# Side-chain swaps in a nanobody against a STAS domain-containing protein

The target, a STAS domain-containing protein: MDTSHDVHGPRSARSHGDTALEIRSLPGRPGIRAAGEINVITRSFWEHALEDLANAHTDVSFVELADLMSIDVGGATALAVTAQRLGTGRIVVDRPPPELERILDMFWPGLTTIEVAGR

The starting nanobody (VHH): EVQLVESGGGVVQPGGSLRLSCAASGFTDYMYDMSWVRQAPGKGPEWVSWILEGTDKTFYADSVKGRFTISRDNSKNTLYLQMNSLRPEDTALYYCARDTFTDLDDDDYYSSQGTLVTVSS

Predicted complex (target, then binder):
């Protein structure tokens, strides 16, 4: 199995032991990418990553989800709440699993600080 | 080694314009997300702009929004950055980058050479 550089597994990833969620910094954009699953088991790891993203204080923060297999309502809620707290900043989500956009439309129809780039 | 080659930099007066090009070699039939990143003297890298694979959707840092336009011509495997209303604070070495969202290949990251833009009166 290839590692991307000279480290064990993906760089910048933090996980709860053998959990199925990996998070890395994006190399050429401000933000993160997440791979695996966001659920009750991985929730606090996801929430810490979002807190770090918000604390970077960028005008745009990217969240790349091409390798994310699933996200539950709690994980989508954490993302939405983070976007609400950015003030004038915003989050651009790229290639999310289909349920994320549906959850956001259902529970946060007026939230304008998240944009889905791939649609 | 380097698969992306930037060009179009130079010296320009404030208020002037430049068009940067980023020619990709070794491209097959893929389209990639593409970025411009700049590094001013004595400072860390600063993201400038990003264009989403397969669409015309574009994104900009607030510091350049309204002045810079990213575009690409997939038939020429070339990314562009049109820079208008240039300011002294835009002085930097400008890099283009492919943004891969998989862990398959580290050397798809971005070019290391860059093209220098100097804005001075």
């Amino acid at each position: 199995m290839d590692t991307s550089h000279d480290v064990h597994g993906p760089r910048s990833a933090r996980s709860h032991g053998d959990t199925a969620l990996e998070i890395r910094s994006l190399p050429g954009r401000p933000g993160i990418r997440a791979a695996g699953e966001i659920n009750v088991i991985t929730r606090s790891f996801w929430e810490h990553a979002l807190e770090d993203l918000a604390n970077a204080h960028t005008d745009v923060s990217f969240v790349e989800l091409a390798d994310l297999m699933s996200i539950d309502v709690g994980g989508a809620t954490a993302l939405a709440v983070t976007a609400q707290r950015l003030g004038t900043g915003r989050i651009v989500v790229d290639r999310p699993p289909p349920e994320l956009e549906r959850i956001l439309d259902m529970f946060w129809p007026g939230l304008t600080t998240i944009e889905v780039a791939g649609r | 080694e380097v698969q992306l080659v930037e060009s179009g930099g130079g010296v320009v007066q404030p208020g002037g314009s430049l068009r940067l090009s980023c020619a990709a070699s070794g491209f097959t039939d893929y389209m990639y997300d593409m970025s411009w990143v700049r590094q001013a003297p004595g400072k860390g890298p600063e993201w400038v702009s990003w264009i989403l694979e397969g669409t015309d959707k574009t994104f900009y840092a607030d510091s350049v929004k309204g002045r810079f336009t990213i575009s690409r011509d997939n038939s020429k495997n070339t990314l562009y950055l049109q820079m208008n209303s240039l300011r002294p604070e835009d002085t930097a070495l400008y890099y283009c980058a492919r943004d891969t969202f998989t862990d398959l290949d580290d050397d798809d990251y971005y070019s290391s050479q860059g093209t220098l833009v100097t804005v001075s009166s």

The site is a set of target strands and their adjoining loops. It has a hydrophobic patch, made of Val60, Phe62, Val92 and Ala117, bordered by charged residues such as Arg29, Arg33, Glu64, Asp94 and Arg95. The starting binder covers the patch with Trp47, Trp50 and Phe59.

Numbering runs sequentially along each chain and follows no antibody scheme. All structures and binding outcomes here come from computation rather than measurement. Each mutant is built on, and compared with, the best design so far, called the template.

## 1. p.Phe101Lys

This swap in the binder's CDR3 leaves predicted binding about the same. The phenylalanine lies against target Glu64, Ala66 and Arg95, whereas the lysine keeps only Ala66. Either the ring's extra contacts are worth little or the lysine makes up for them. The starting design remains the template.

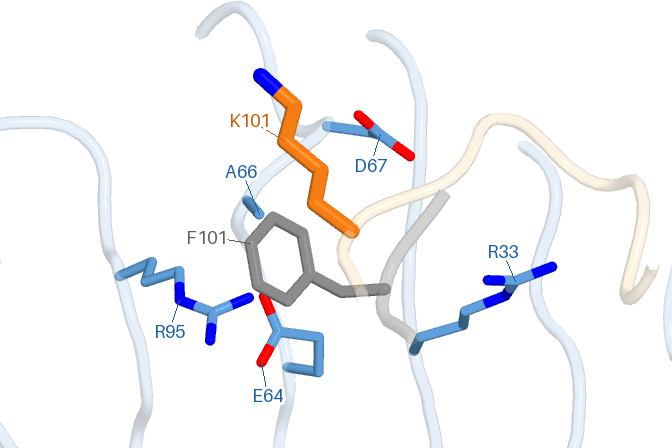
The p.Phe101Lys swap, with the old side chain in gray, the new one in orange, and target Arg33, Glu64, Ala66, Asp67 and Arg95 in blue. Throughout, dashed lines are the polar contacts of just the one model drawn; a bond that most other predictions lack is treated as absent in the text.

## 2. p.Asp33Asn

Exchanging acid for amide at the end of CDR1 is computed to be roughly neutral. Binder Asp33 forms salt bridges with target Arg29 and Arg95, but sits close to target Glu64. Asparagine only grazes target Arg29 and Asp94, and binder Trp50 and Phe101 lose some packing. Relief of the repulsion from Glu64 may offset these losses. The template is unchanged.

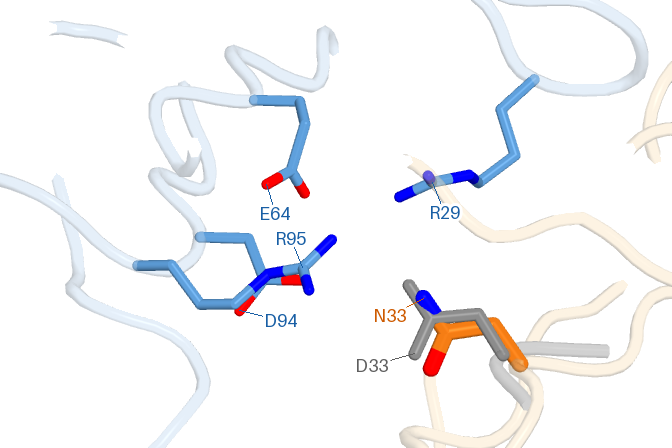
The p.Asp33Asn swap among target Arg29, Glu64, Asp94 and Arg95.

## 3. p.Met31Asp, p.Asp33Ala and p.Tyr109Leu

This mutant comes out far behind in the prediction and is dropped. It has no reliable placement on the target, so only the old contacts can be read. Binder Met31 has no steady partner, Asp33 has its salt bridges, and Tyr109 in CDR3 rests on target Pro27. Removing the charge together with an aromatic ring against proline could be costly, but the swaps cannot be judged separately.

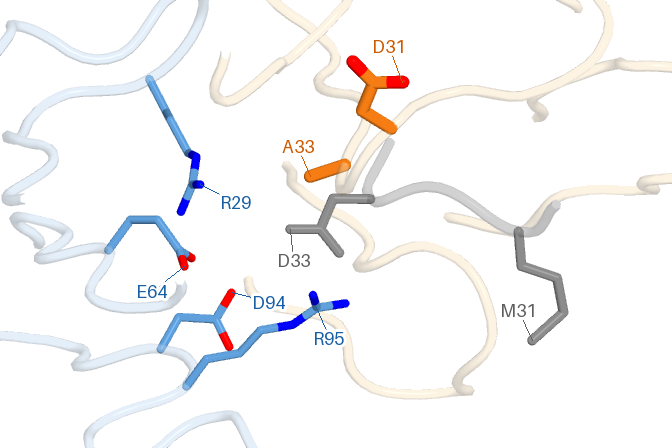
The p.Asp33Ala and p.Met31Asp swaps, with target Arg29, Glu64, Asp94 and Arg95.

## 4. p.Asp33Pro and p.Phe59Met

With these two swaps, the nanobody is expected to be a much weaker binder, and the template stays. No dependable complex emerges. In the template, binder Phe59, on the strand leaving the CDR2 loop, meets target Phe62, Val92, Glu115 and Ala117. Flexible methionine may fill that space less well than a flat ring, while proline at binder position 33 removes the charge and may strain the backbone. Either or both could be responsible.

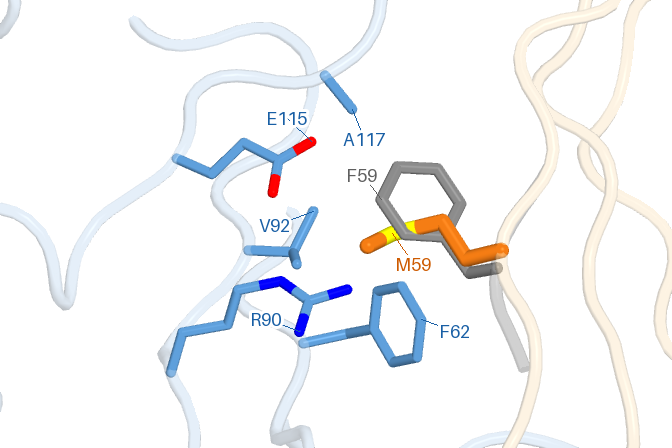
The p.Phe59Met swap beside target Phe62, Arg90, Val92, Glu115 and Ala117.

## 5. p.Met31Asp and p.Thr102Tyr

Together, these CDR1 and CDR3 swaps are computed to be favorable, and the mutant becomes the template. Neither new side chain has a steady target contact, and the old Thr102 only brushes target Arg33 and Asp67. The gains appear nearby: binder Phe101 trades target Ala66 for Leu26 and Arg33, and binder Tyr109 picks up target Gly28. This suggests that CDR3 settles differently, though neither swap can be credited alone.

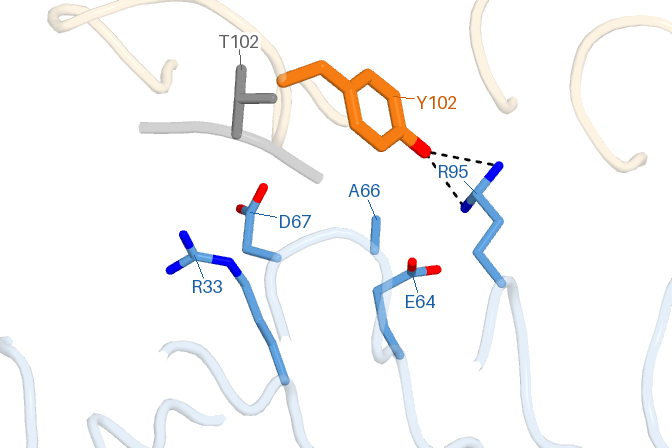
The p.Thr102Tyr swap, with target Arg33, Glu64, Ala66, Asp67 and Arg95.

## 6. p.Asp29Phe, p.Gly54Lys and p.Tyr102Gly

Carrying one swap in each CDR, this mutant comes out ahead in the prediction, and all three swaps enter the template. Binder positions 29 and 54 have no steady partner before or after, and Gly102 just reaches target Ala66 and Asp67. However, binder Glu53 gains a salt bridge with target Arg119. The neighboring lysine might reorient CDR2, or glycine might let CDR3 relax, but these effects are not isolated.

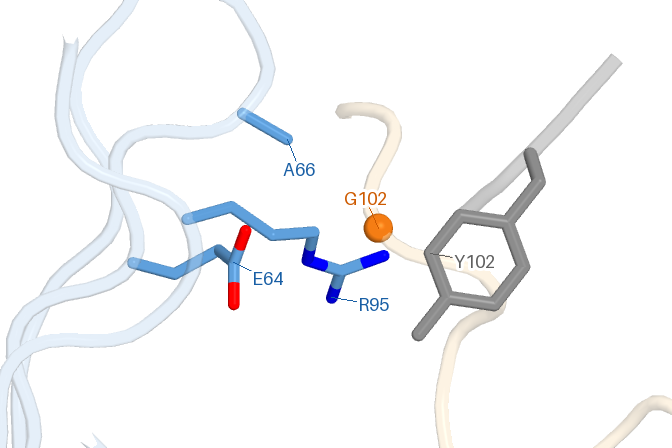
The p.Tyr102Gly swap near target Glu64, Ala66 and Arg95, with the old binder laid onto the new pose.

## 7. p.Asp103Leu

Leucine at this CDR3 position is computed to be strongly unfavorable and is not kept. In the template, binder Asp103 has a backbone hydrogen bond with target Arg33. Leucine makes only a glancing contact with that arginine, and binder Tyr109 loses target Gly28. A small acidic residue probably suits this charged edge, and supports the loop's shape, better than a branched hydrocarbon does.

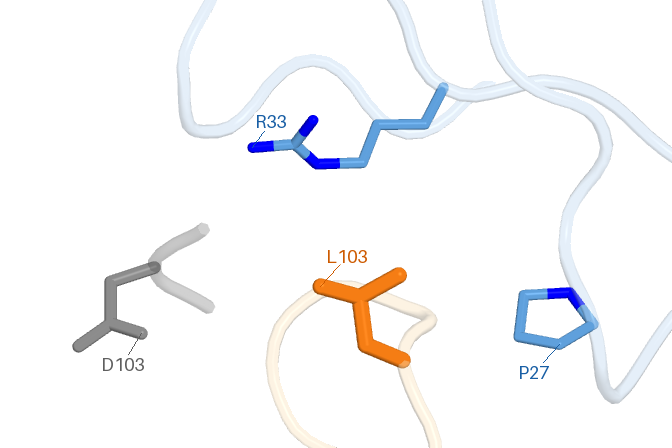
The p.Asp103Leu swap near target Pro27 and Arg33, with the old binder laid onto the new pose.

## 8. p.Lys57Ile

The prediction puts this CDR2 mutant far behind, so lysine stays. Binder Lys57 donates a hydrogen bond to the backbone of target Ala117, and the mutant cannot be placed with confidence. Isoleucine is shorter, branches near the backbone and has no side-chain donor, so the position seems to need lysine's reach and polar tip.

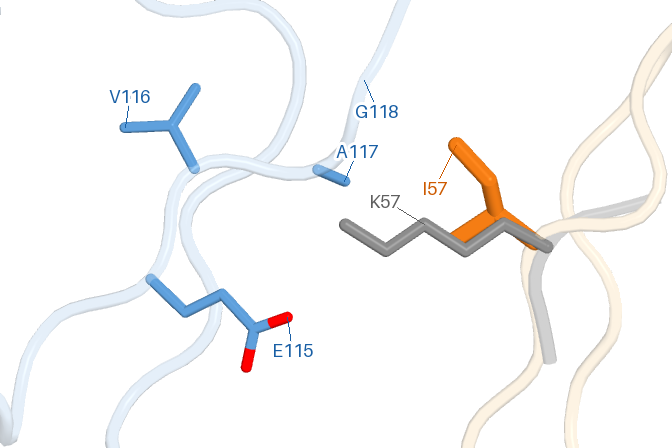
The p.Lys57Ile swap beside target Glu115, Val116, Ala117 and Gly118.

## 9. p.Phe59Asn, p.Asp99Glu and p.Asp106Glu

A much weaker binder is expected from this combination, and it is set aside. Its position on the target is uncertain. In the template, binder Phe59 sits against target Phe62, Val92 and Ala117, while in CDR3 Asp99 pairs with target Arg29 and Asp106 with target Arg33. Asparagine is a poor match for a hydrophobic patch, and the glutamates keep their charge but may overshoot their partners. Any of the three could contribute.

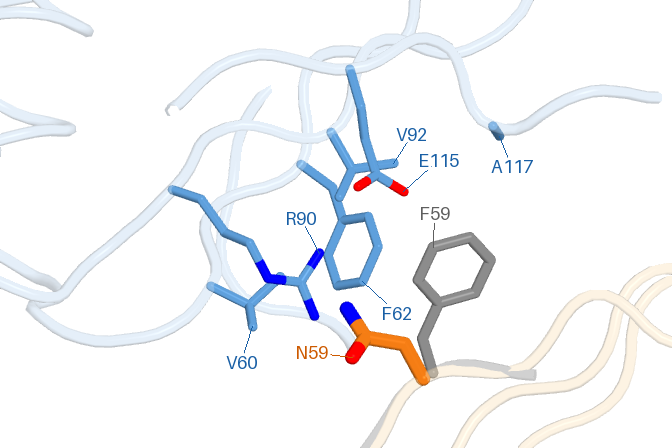
The p.Phe59Asn swap, with the mutant laid onto the earlier pose beside target Val60, Phe62, Arg90, Val92, Glu115 and Ala117.

## 10. p.Phe59Leu and p.Asp99Tyr

This pair is computed to be highly unfavorable, leaving the template as it is. There is no trustworthy model of the new contacts. Leucine remains hydrophobic but offers target Phe62 no ring, and tyrosine cannot reproduce the salt bridge from binder Asp99 to target Arg29. Each mutant so far that lacks Phe59 fares badly, but each carries other swaps, so the case for that ring is circumstantial.

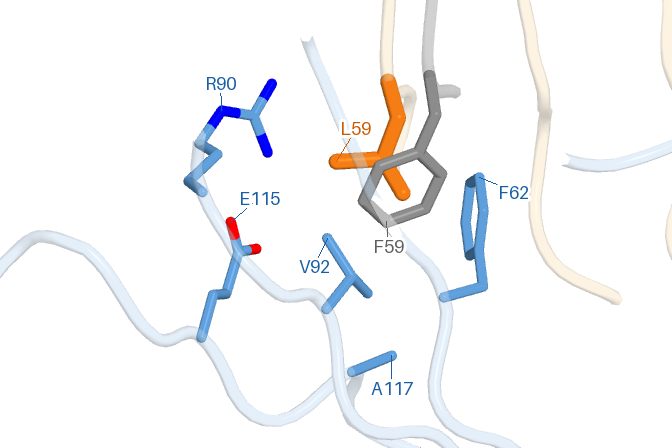
The p.Phe59Leu swap, with target Phe62, Arg90, Val92, Glu115 and Ala117.

## 11. p.Phe101Lys

On the present template, this swap comes out ahead in the prediction and is carried forward. Both residues make a backbone hydrogen bond with target Arg95, so the contacts do not explain the gain. The same swap is neutral in the first mutant, where the ring packs against the target. With that packing gone, lysine may suit a more exposed position. The value of a swap can depend on the sequence around it.

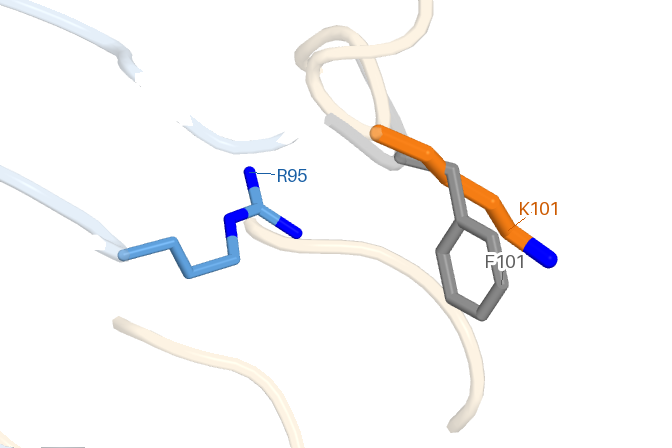
The p.Phe101Lys swap next to target Arg95.

## 12. p.Trp50Arg

Arginine at the start of CDR2 is expected to give a far weaker binder, and tryptophan is retained. Binder Trp50 spans target Arg29, Phe62, Asp94 and Ala117, whereas the mutant finds no well-defined binding position. Loss of the broad indole surface is the likely cause, perhaps made worse by a positive charge near target Arg29 and Arg119.

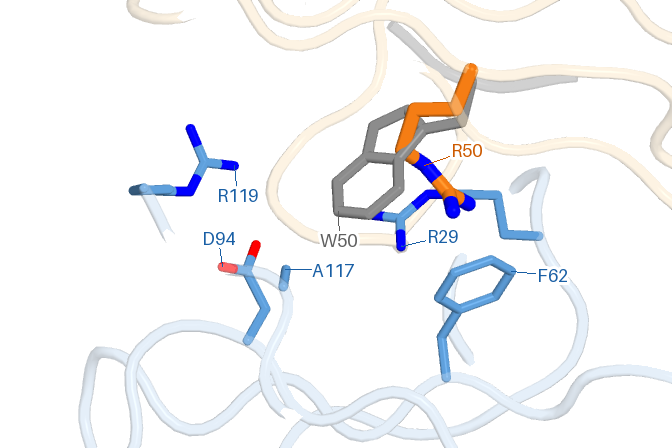
The p.Trp50Arg swap, with the mutant laid onto the earlier pose among target Arg29, Phe62, Asp94, Ala117 and Arg119.

## 13. p.Asp33Ala and p.Asp107Glu

This mutant comes out behind in the prediction and is not adopted. In the current template, binder Asp33 forms a salt bridge with target Arg119 while lying near target Asp94. Alanine hardly reaches the arginine. Binder Val37 and Leu52 gain some packing, but Thr100 loses target Pro27 and Leu104 loses a backbone hydrogen bond with target Arg24. Binder position 107, in CDR3, has no steady contact either way, which makes the lost bridge the likelier, though unproven, cause.

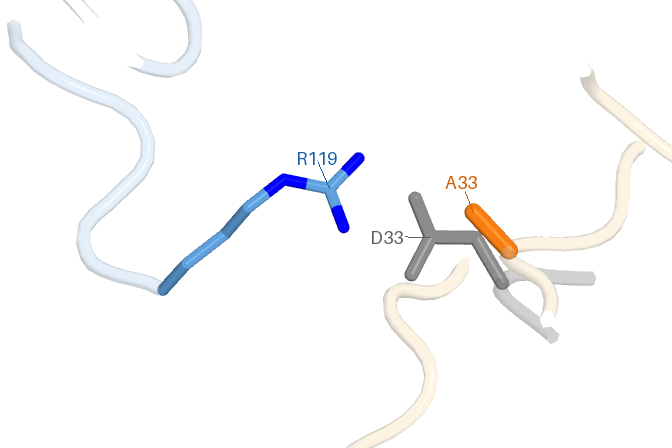
The p.Asp33Ala swap beside target Arg119.

## 14. p.Asp33Asn and p.Thr55Asp

These two swaps are computed to be very unfavorable, and the template holds. Target Arg119 loses both its salt bridge with binder Asp33 and its packing against binder Thr55 and Leu52 in CDR2. Asn33 only skims target Asp94, Asp55 has no steady partner, and binder Leu104 loses a backbone hydrogen bond with target Asp67. New packing on target Ala117 and Glu115 apparently fails to compensate. The damage seems centered on Arg119, which is not Asp33's partner when p.Asp33Asn is neutral in the second mutant. Each swap's share is unknown.

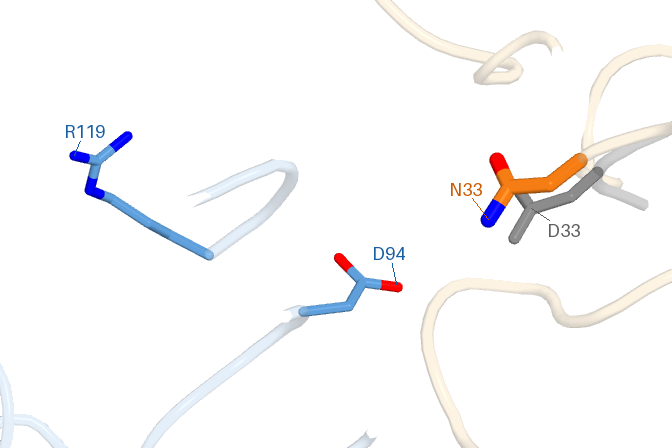
The p.Asp33Asn swap, with target Asp94 and Arg119.

## 15. p.Asp107Asn

Neutralizing this CDR3 acid leaves the mutant about level in the prediction, and the template is unchanged. Neither side chain engages the target steadily, which fits a tolerant position. Binder Leu104 again loses its backbone hydrogen bond with target Asp67, so that loss alone is unlikely to explain the previous result.

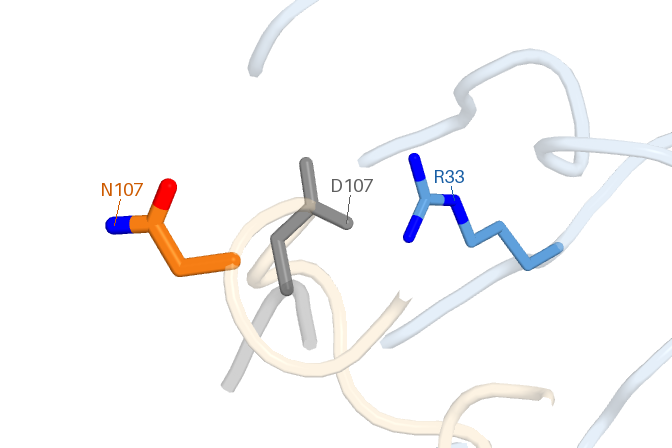
The p.Asp107Asn swap, with target Arg33.

## 16. p.Trp50Glu

With glutamate here, the mutant falls far behind in the prediction and is discarded. The nanobody adopts a different pose, in which Glu50 lies against target Val40 and near the like charge of target Asp72. The tryptophan's contacts with target Arg29, Phe62, Asp94 and Ala117 are gone. Since both charges fare badly, the position probably needs a large, mostly nonpolar surface.

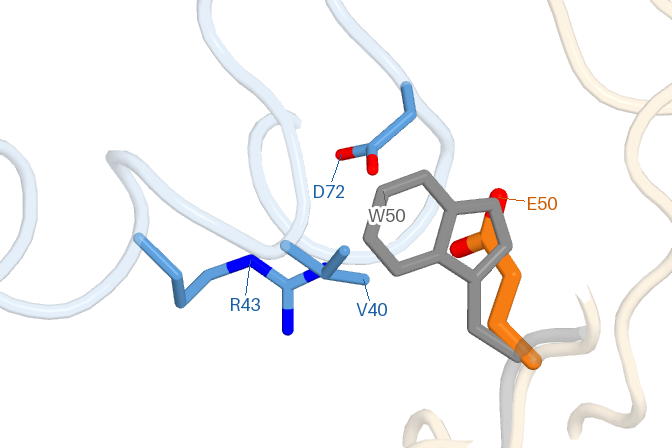
The p.Trp50Glu swap near target Val40, Arg43 and Asp72, with the old binder laid onto the new pose.

## The final design and what the target wants

The best design overall is mutant 11, predicted to be a far stronger binder than the start, with a confidently modelled interface. It carries p.Asp29Phe, p.Met31Asp, p.Gly54Lys, p.Phe101Lys and p.Thr102Gly.

Its sequence: EVQLVESGGGVVQPGGSLRLSCAASGFTFYDYDMSWVRQAPGKGPEWVSWILEKTDKTFYADSVKGRFTISRDNSKNTLYLQMNSLRPEDTALYYCARDTKGDLDDDDYYSSQGTLVTVSS

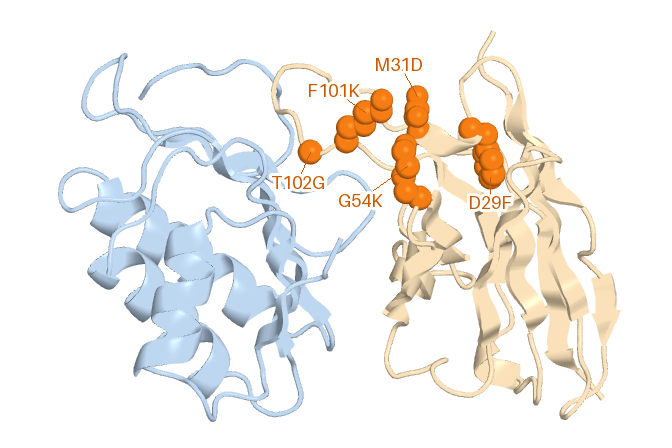
The whole final complex, with the target in pale blue, the binder in pale orange and the side chains that differ from the start as orange spheres.

The predictions favor an aromatic core over the hydrophobic patch, with binder Trp47 and Trp50 on target Phe62 and binder Phe59 on target Val92 and Ala117. The evidence is direct for Trp50, comes from combined swaps for Phe59, and rests on contacts alone for Trp47.

Around that core, they favor acids facing the target's arginines: binder Asp99 for Arg29, and binder Asp33 and Glu53 for Arg119, which binder Leu52 and Thr55 also flank. They prefer a long hydrogen-bond donor at binder position 57, and aspartate over leucine at 103. In CDR3, Leu104 and Tyr109 add packing around target Ala35 and Pro27, respectively.

The favorable mutants change loop positions with little direct side-chain contact, including lysine at 101 once the surrounding sequence suits it. What the predictions disfavor is a charge at binder position 50, a branched hydrophobic residue at 57 or 103, and combinations that remove the Phe59 ring or strip target Arg119 of its partners.